Tuning a minibinder against Leucobacter NrdH-redoxin

Target, NrdH-redoxin from Leucobacter: MHVDEGEAREPGTPAAELADYLPRPGSVTVFSAAWCGYCTALKAGLARAGTEVREVMIEEDPAAERIAIAANGGDWLIPTVVFSDGSIRVNPGVRGVSERLQQIDDGV

Starting binder, 65 residues: SRLRRFIRRLKRYFRRNYRRFKRYKGNVVIFRPDGRSAYYDENNRVRFKFDGREYVIPADELLAQ

Predicted structure:
């Protein structure tokens, strides 16, 4: 992570920070925590589906925390999934991830 | 006592928001009593770190006086 030069930004500017978390097409980034059972289940299901996952531990990543807050409309929820086009889904499940990946592959 | 003060604020914040947090069934809810992150998990427990140590408190304990 690099530090912006110039005046400090306002907290809660997740759009500028999202670029660091964008996965390659066909893969996903998942904001997670080690003790989160639904996050573990999602990761396991995506692995079974052959989907590559970058897991980001939100407790250790303030930027990921801010992004998750923005995506949830003010509440902080995990698992949260980031796609290559910058779209974000909260707790989409394996099917929701697969459907979104297909949409992106189809150009929607 | 900084920890005791934080736990008191955590209890107040959690009680005030508990009904909303319960509606997010299936998600871990991250909230920030007194500026520190706390996490309400799917096992009805609240987790937080304070001075490098991790604490896990059953929600029933936080809801009780």
């Amino acid at each position: 992570m690099h530090v912006d030069e110039g005046e400090a930004r306002e907290p809660g500017t997740p759009a500028a920070e999202l670029a660091d978390y964008l996965p390659r097409p066909g893969s996903v980034t998942v904001f997670s925590a080690a003790w989160c059972g639904y996050c573990t289940a999602l990761k396991a299901g995506l692995a079974r589906a052959g989907t590559e996952v970058r897991e980001v531990m939100i407790e250790e990543d303030p930027a990921a925390e801010r992004i998750a807050i923005a995506a949830n409309g003010g509440d902080w929820l995990i698992p949260t999934v980031v796609f290559s086009d910058g779209s974000i889904r909260v707790n989409p499940g394996v099917r929701g991830v697969s459907e979104r990946l297909q949409q992106i592959d189809d150009g929607v | 006592s900084r920890l005791r003060r934080f736990i008191r604020r955590l209890k107040r914040y959690f009680r005030r928001n508990y009904r909303r947090f319960k509606r997010y069934k299936g998600n871990v809810v991250i909230f920030r009593p007194d500026g520190r992150s706390a996490y309400y998990d799917e096992n009805n427990r609240v987790r937080f770190k304070f001075d490098g140590r991790e604490y896990v408190i059953p929600a029933d304990e936080l809801l009780a006086q």

The site is built around the target's Trp76–Ile78 strand. The binder's first strand lies alongside it, with backbone hydrogen bonds from Val28 to target Ile78 and from Ile30 to target Trp76. Binder Arg20 and Arg32 form salt bridges with target Asp75 and Glu65, respectively, while the neighbouring binder strands cover target Trp35 and reach Tyr38. All structures and outcomes here come from computation, and none has been measured. Each variant is compared with the parent sequence, meaning the best binder up to that point.

1. N27M + S37N + D60E. Binder Asn27, in the loop before the first strand, rests against target Leu77 and Asn91, Ser37 hydrogen bonds to target Glu65, and Asp60 has no stable contact. The variant outperforms the start in silico and becomes the parent sequence. Met27 extends to target Val90, Asn37 trades the hydrogen bond for packing against target Trp76, and Ile30 picks up target Ile78. Broader nonpolar contact may explain the result, though no change is tested alone.

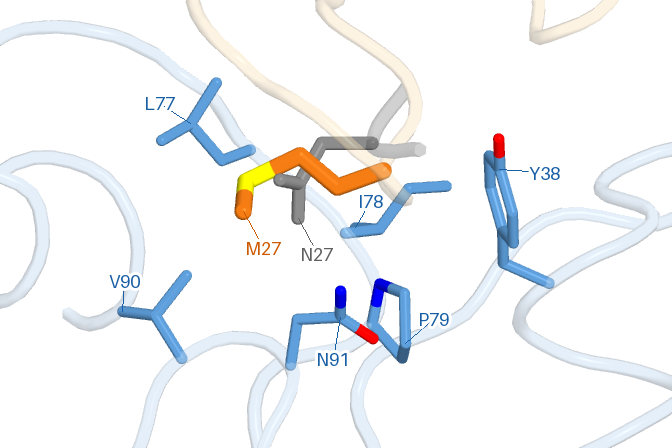
N27M near target Leu77, Val90 and Asn91, with the old side chain in gray, the new one in orange and target residues in blue. In every panel, a dashed line is a polar contact in that particular model; the description keeps to bonds found in a majority of the models.

2. R47K + K49R. Both positions lie on the binder's third strand, where Arg47 leans on target Trp35 and Lys49 has no lasting contact. The result is a predicted gain, and both changes are carried forward. Lys47 only grazes the tryptophan and Arg49 stays off the target, so the contacts offer no explanation.

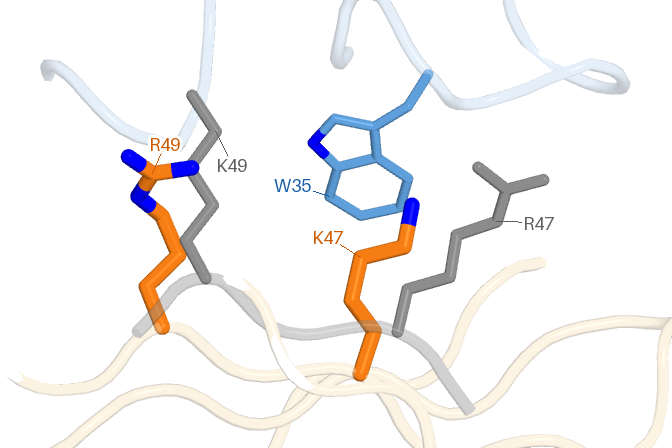
R47K + K49R, shown with target Trp35.

3. F21W + G26V + V28A + E42L. Binder Val28 sits against target Trp35, Cys36 and Ile78, and Glu42 against target Tyr38. Phe21 and Gly26 only brush the surface. By the model, this variant is much less likely to bind. The pose shifts: Val26 meets target Leu77, Met27 takes over the backbone bond to target Ile78, Ala28 hardly makes contact and Leu42 disengages. Shrinking Val28 plausibly removes an anchor that holds the strand in register.

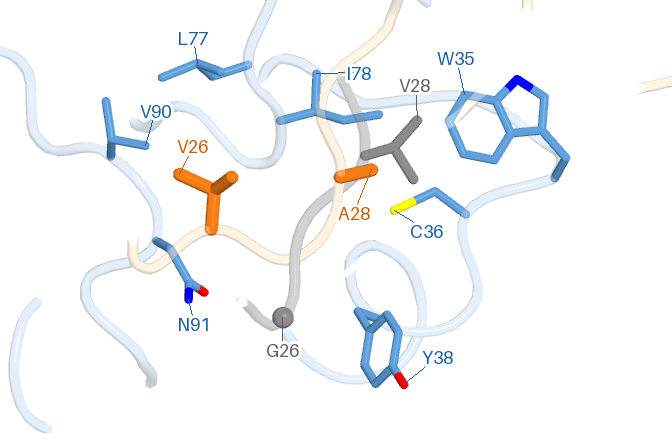
V28A and G26V beside target Trp35, Cys36, Leu77 and Ile78.

4. V29A + I30N + E42D. Binder Val29 contacts target Leu77, Ile30 covers target Ile58, Trp76 and Ile78, and Glu42 reaches target Tyr38. A large predicted loss follows. Asn30 keeps its backbone bond and packing with target Trp76 but leaves both isoleucines, Ala29 scarcely touches the target, and the shorter Asp42 has no stable contact. Backbone pairing seems insufficient without nonpolar side chains around it.

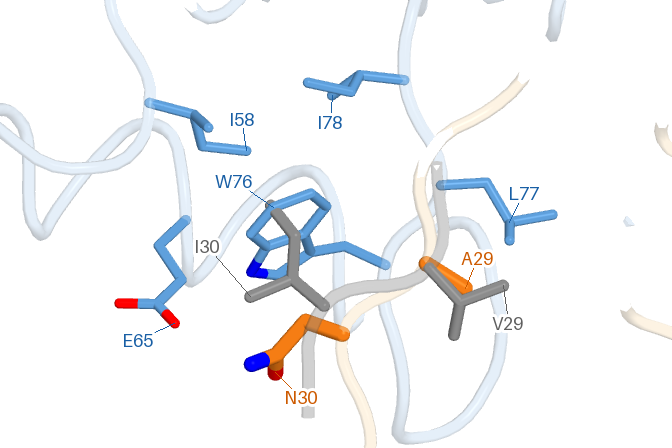
I30N and V29A near target Ile58, Trp76, Leu77 and Ile78.

5. K25R + G26W + E54D. In the binder's loop, Lys25 has a backbone hydrogen bond to target Asn91, and Gly26 skims target Tyr38, Pro79 and Asn91. Glu54, on the fourth strand, has no regular partner. The model makes this variant more likely to bind, so it is the new parent sequence. Trp26 packs against target Tyr38 and takes over the bond to Asn91. Asp54 meets target Trp35, and Glu42 hydrogen bonds to the backbone of target Gly37. An indole covering an exposed tyrosine is an attractive explanation, although the other changes may contribute.

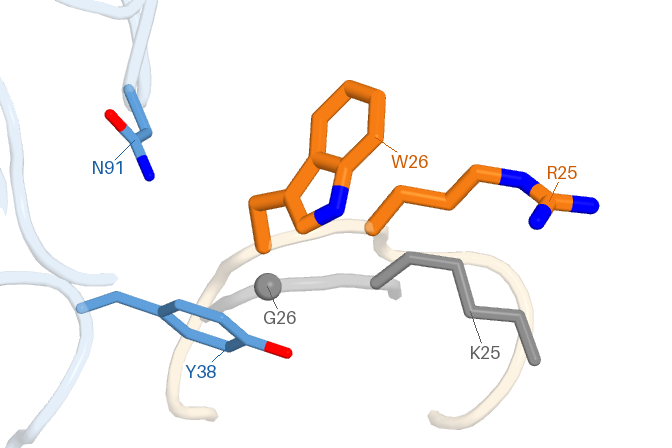
G26W and K25R with target Tyr38 and Asn91.

6. W26H + R32E. Binder Trp26 engages target Tyr38 and Asn91, while Arg32 pairs with target Glu65 and lies against Trp76. The variant underperforms badly in silico, and no reliable binding mode emerges. Glu32 would put like charges where the salt bridge was, and histidine offers a smaller ring than tryptophan. Either could be responsible.

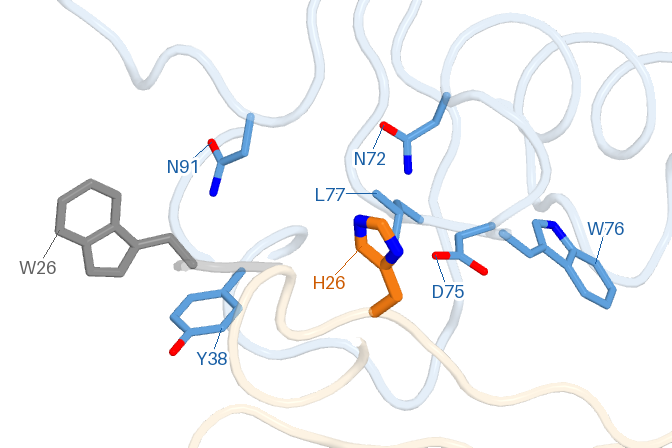
W26H, overlaid on the parent pose, near target Tyr38 and Asn91.

7. Y24L + V28M + Y39I. Binder Tyr24 hydrogen bonds to target Asp75 and touches Leu77, Val28 fits against target Cys36 and Ile78, and Tyr39 contacts target Trp35 and Glu59. The predicted loss is large, with the binder's placement left uncertain. Leucine cannot supply the hydrogen bond, isoleucine lacks the aromatic face, and methionine may be too long for valine's space.

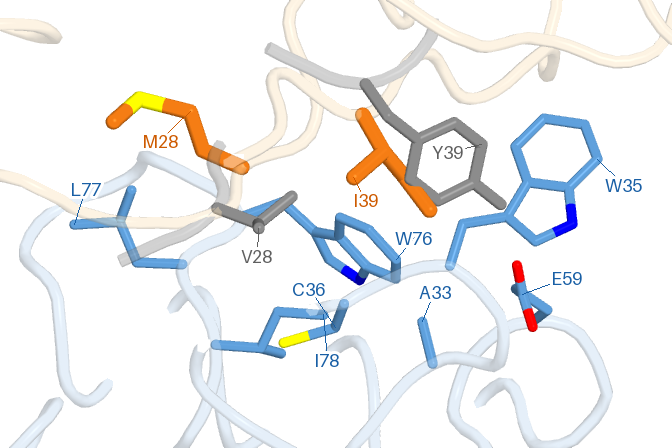
V28M and Y39I among target Trp35, Cys36, Glu59 and Ile78.

8. R19E + W26G + M27Q. Binder Arg19, on the first helix, has no persistent contact, Trp26 covers target Tyr38, and Met27 lies on target Leu77 and Val90. In silico, the variant underperforms by a wide margin. Gly26 retains the backbone bond to target Asn91 but gives up Tyr38, and Gln27 moves over to Asn91 too. The loop's lost packing is a likely cause, though the charge reversal at position 19 may also matter.

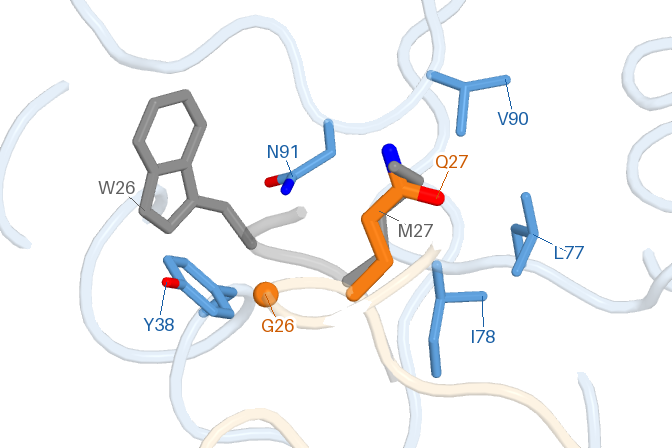
M27Q and W26G near target Tyr38, Leu77, Val90 and Asn91.

9. R20K + F21Y + E42L + K47H. Binder Arg20 forms the salt bridge with target Asp75, which Phe21 just brushes. Glu42 engages target Gly37 and Tyr38, and Lys47 now rests on target Trp35. Binding becomes far less likely by the model, which finds no convincing pose. Leu42 cannot make a side-chain hydrogen bond, and lysine may hold the aspartate less well than arginine does, but these effects cannot be separated.

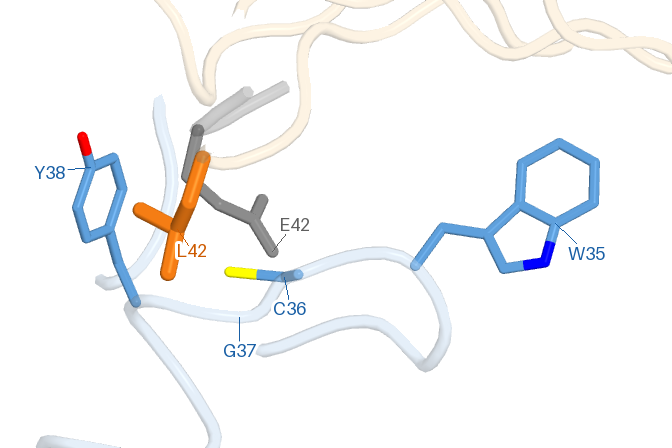
E42L, overlaid on the parent pose, beside target Gly37 and Tyr38.

10. W26V + V29I + F48V. Binder Trp26 contacts target Tyr38, Val29 contacts target Leu77, and Phe48 is only marginally in touch with target Trp35. This is a heavy predicted loss, with no trustworthy complex to inspect. Valine would cover much less of the tyrosine than the indole does, and shrinking Phe48 could disturb the binder's own packing.

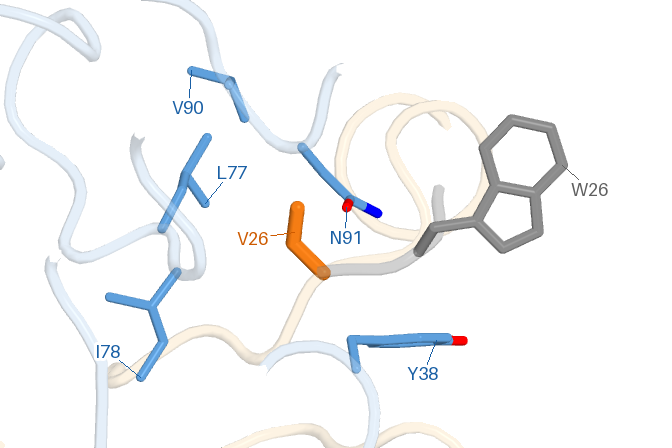
W26V near target Tyr38, Leu77 and Asn91.

11. M27Q + P33L + R36V + R53E. Binder Met27 sits on target Leu77 and Val90, whereas the strand residues Pro33, Arg36 and Arg53 have no stable contacts. The variant outperforms the parent sequence in silico and replaces it. With Trp26 present, Gln27 keeps both of methionine's partners, so glutamine alone is unlikely to explain variant 8. The other new residues remain off the interface. The contacts do not account for the gain, which might reflect a better formed sheet or a lower positive charge.

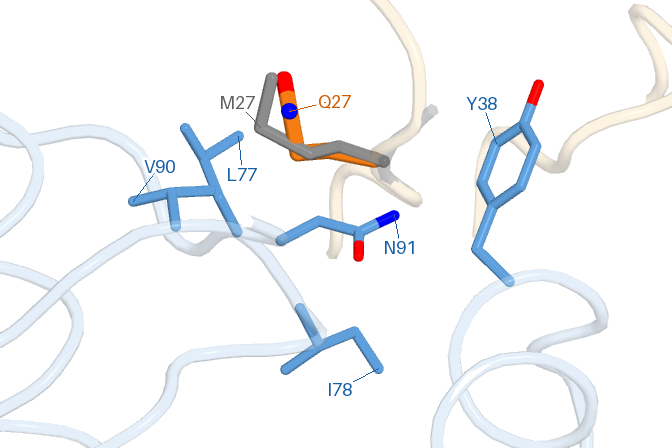
M27Q against target Leu77 and Val90.

12. R20E + Y24I + V28A + R32K. Binder Arg20 and Tyr24 both hold target Asp75, Val28 packs against target Cys36 and Ile78, and Arg32 pairs with target Glu65. The model rates this variant much less likely to bind and cannot place it with confidence. Glu20 would probably repel the aspartate, Ile24 cannot hydrogen bond to it, and Ala28 again strips bulk from the paired strand.

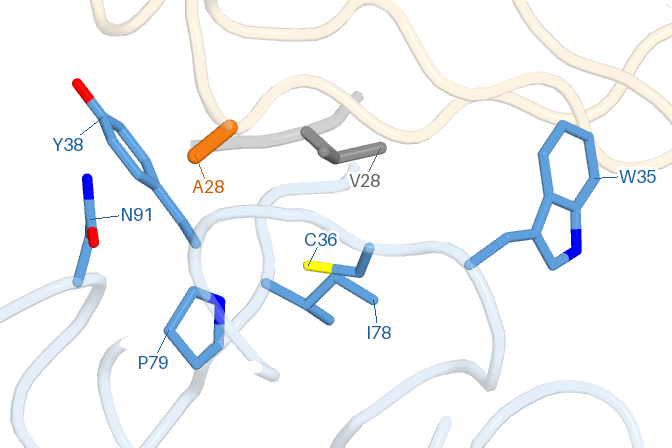
V28A near target Trp35, Cys36 and Ile78.

13. Q27Y + V29M + R32E. Binder Gln27 and Val29 share target Leu77, with Gln27 also on Val90, and Arg32 bridges to target Glu65. The outcome is a large predicted loss without a dependable pose. As in variant 6, Glu32 would face a carboxylate, and the bulkier residues at 27 and 29 may also crowd the leucine.

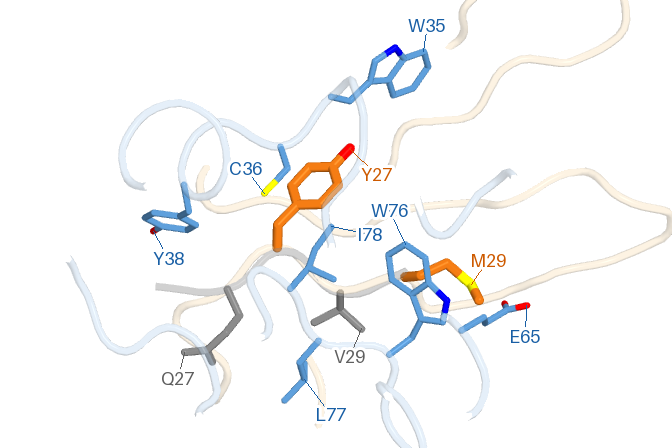
Q27Y and V29M around target Trp76, Leu77 and Ile78.

14. Y24F + E42V + K47R. Binder Tyr24 hydrogen bonds to target Asp75 and Glu42 to the backbone of target Gly37, while Lys47 touches target Trp35. This variant strongly underperforms in silico. Phe24 still packs on target Asp75 and Leu77, Val42 on Tyr38 and Arg47 on Trp35, yet both hydrogen bonds are gone and Gln27 leaves target Leu77. New bonds elsewhere do not compensate. The missing polar groups may be the cause, although the variant also undoes a change from variant 2.

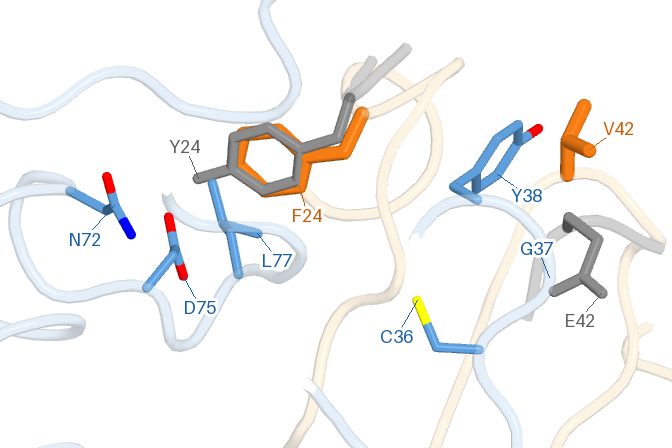
Y24F and E42V with target Gly37, Tyr38, Asp75 and Leu77.

15. Q27V + F48I. Binder Gln27 lies over target Leu77 and Val90, and Phe48 grazes target Trp35. The prediction is essentially unchanged, and the parent sequence stays. Val27 keeps target Leu77 and exchanges Val90 for Ile78. Trp26 slides from target Tyr38 to Asn91, while Arg25 gains a backbone hydrogen bond to that tyrosine. The loop apparently has more than one workable arrangement, so the ring contact may be replaceable.

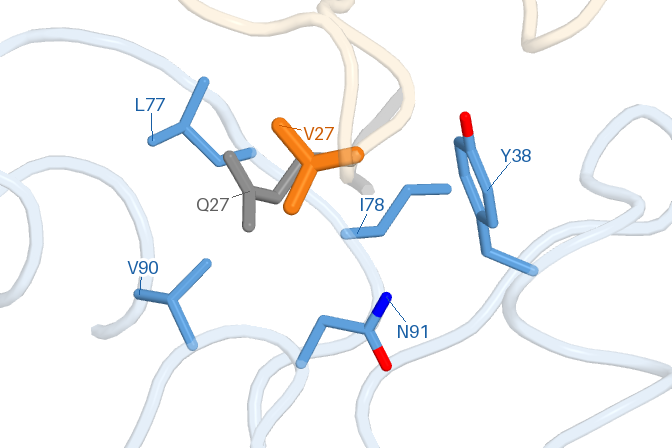
Q27V near target Leu77, Ile78 and Val90.

16. R32Q + D54L. Binder Arg32 pairs with target Glu65 and packs on Trp76, and Asp54 touches target Trp35. The model predicts a large loss. Leu54 preserves its contact and Tyr39 gains some with target Ala33 and Glu59, but Gln32 has no stable partner. This points to the arginine, whose charge suits the glutamate and whose long, flat-ended side chain suits the indole.

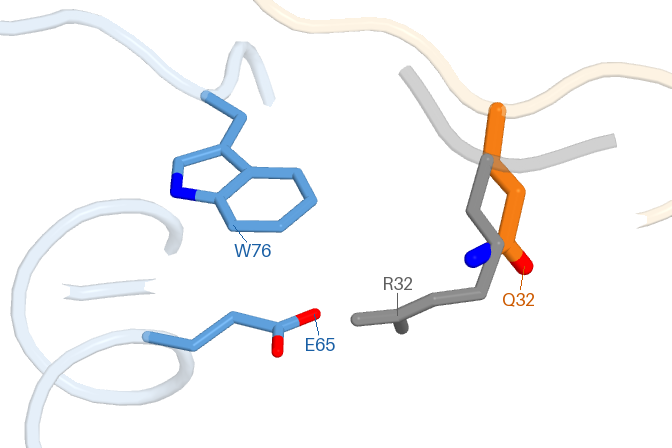
R32Q with target Glu65 and Trp76.

The best design is variant 11, which accumulates the changes from variants 1, 2, 5 and 11. It far outperforms the start in silico, and its interface is predicted with confidence.

Final binder: SRLRRFIRRLKRYFRRNYRRFKRYRWQVVIFRLDGVNAYYDENNRVKFRFDGEDYVIPAEELLAQ

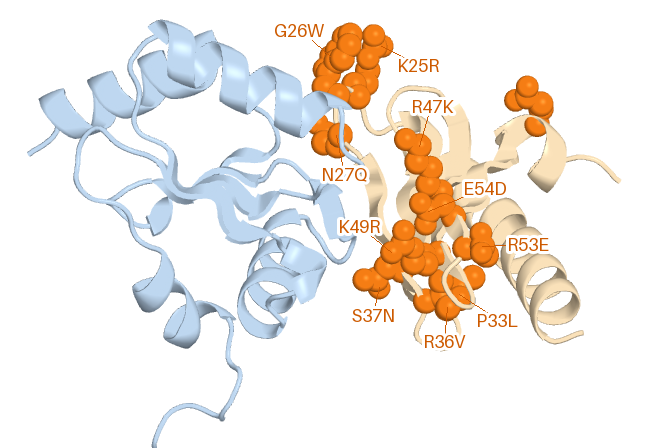
The final complex, with the target in pale blue, the binder in pale orange and side chains that differ from the start as orange spheres.

The predictions favor a binder strand paired with target Trp76–Ile78 and carrying branched nonpolar side chains: Val28, Val29 and Ile30. Around it they favor Arg32 at target Glu65 and Trp76, Arg20 and Tyr24 at target Asp75, and Glu42 at target Gly37 and Tyr38. The loop does best with a large aromatic at 26, while position 27 accommodates methionine, glutamine or valine against target Leu77. Binder Tyr39, Lys47 and Asp54 cover target Trp35. Since the changes always come in groups, these preferences are inferences. On that basis, avoid shrinking the paired strand's side chains, replacing either arginine (especially with an acid), and removing the hydrogen-bonding groups at 24 and 42.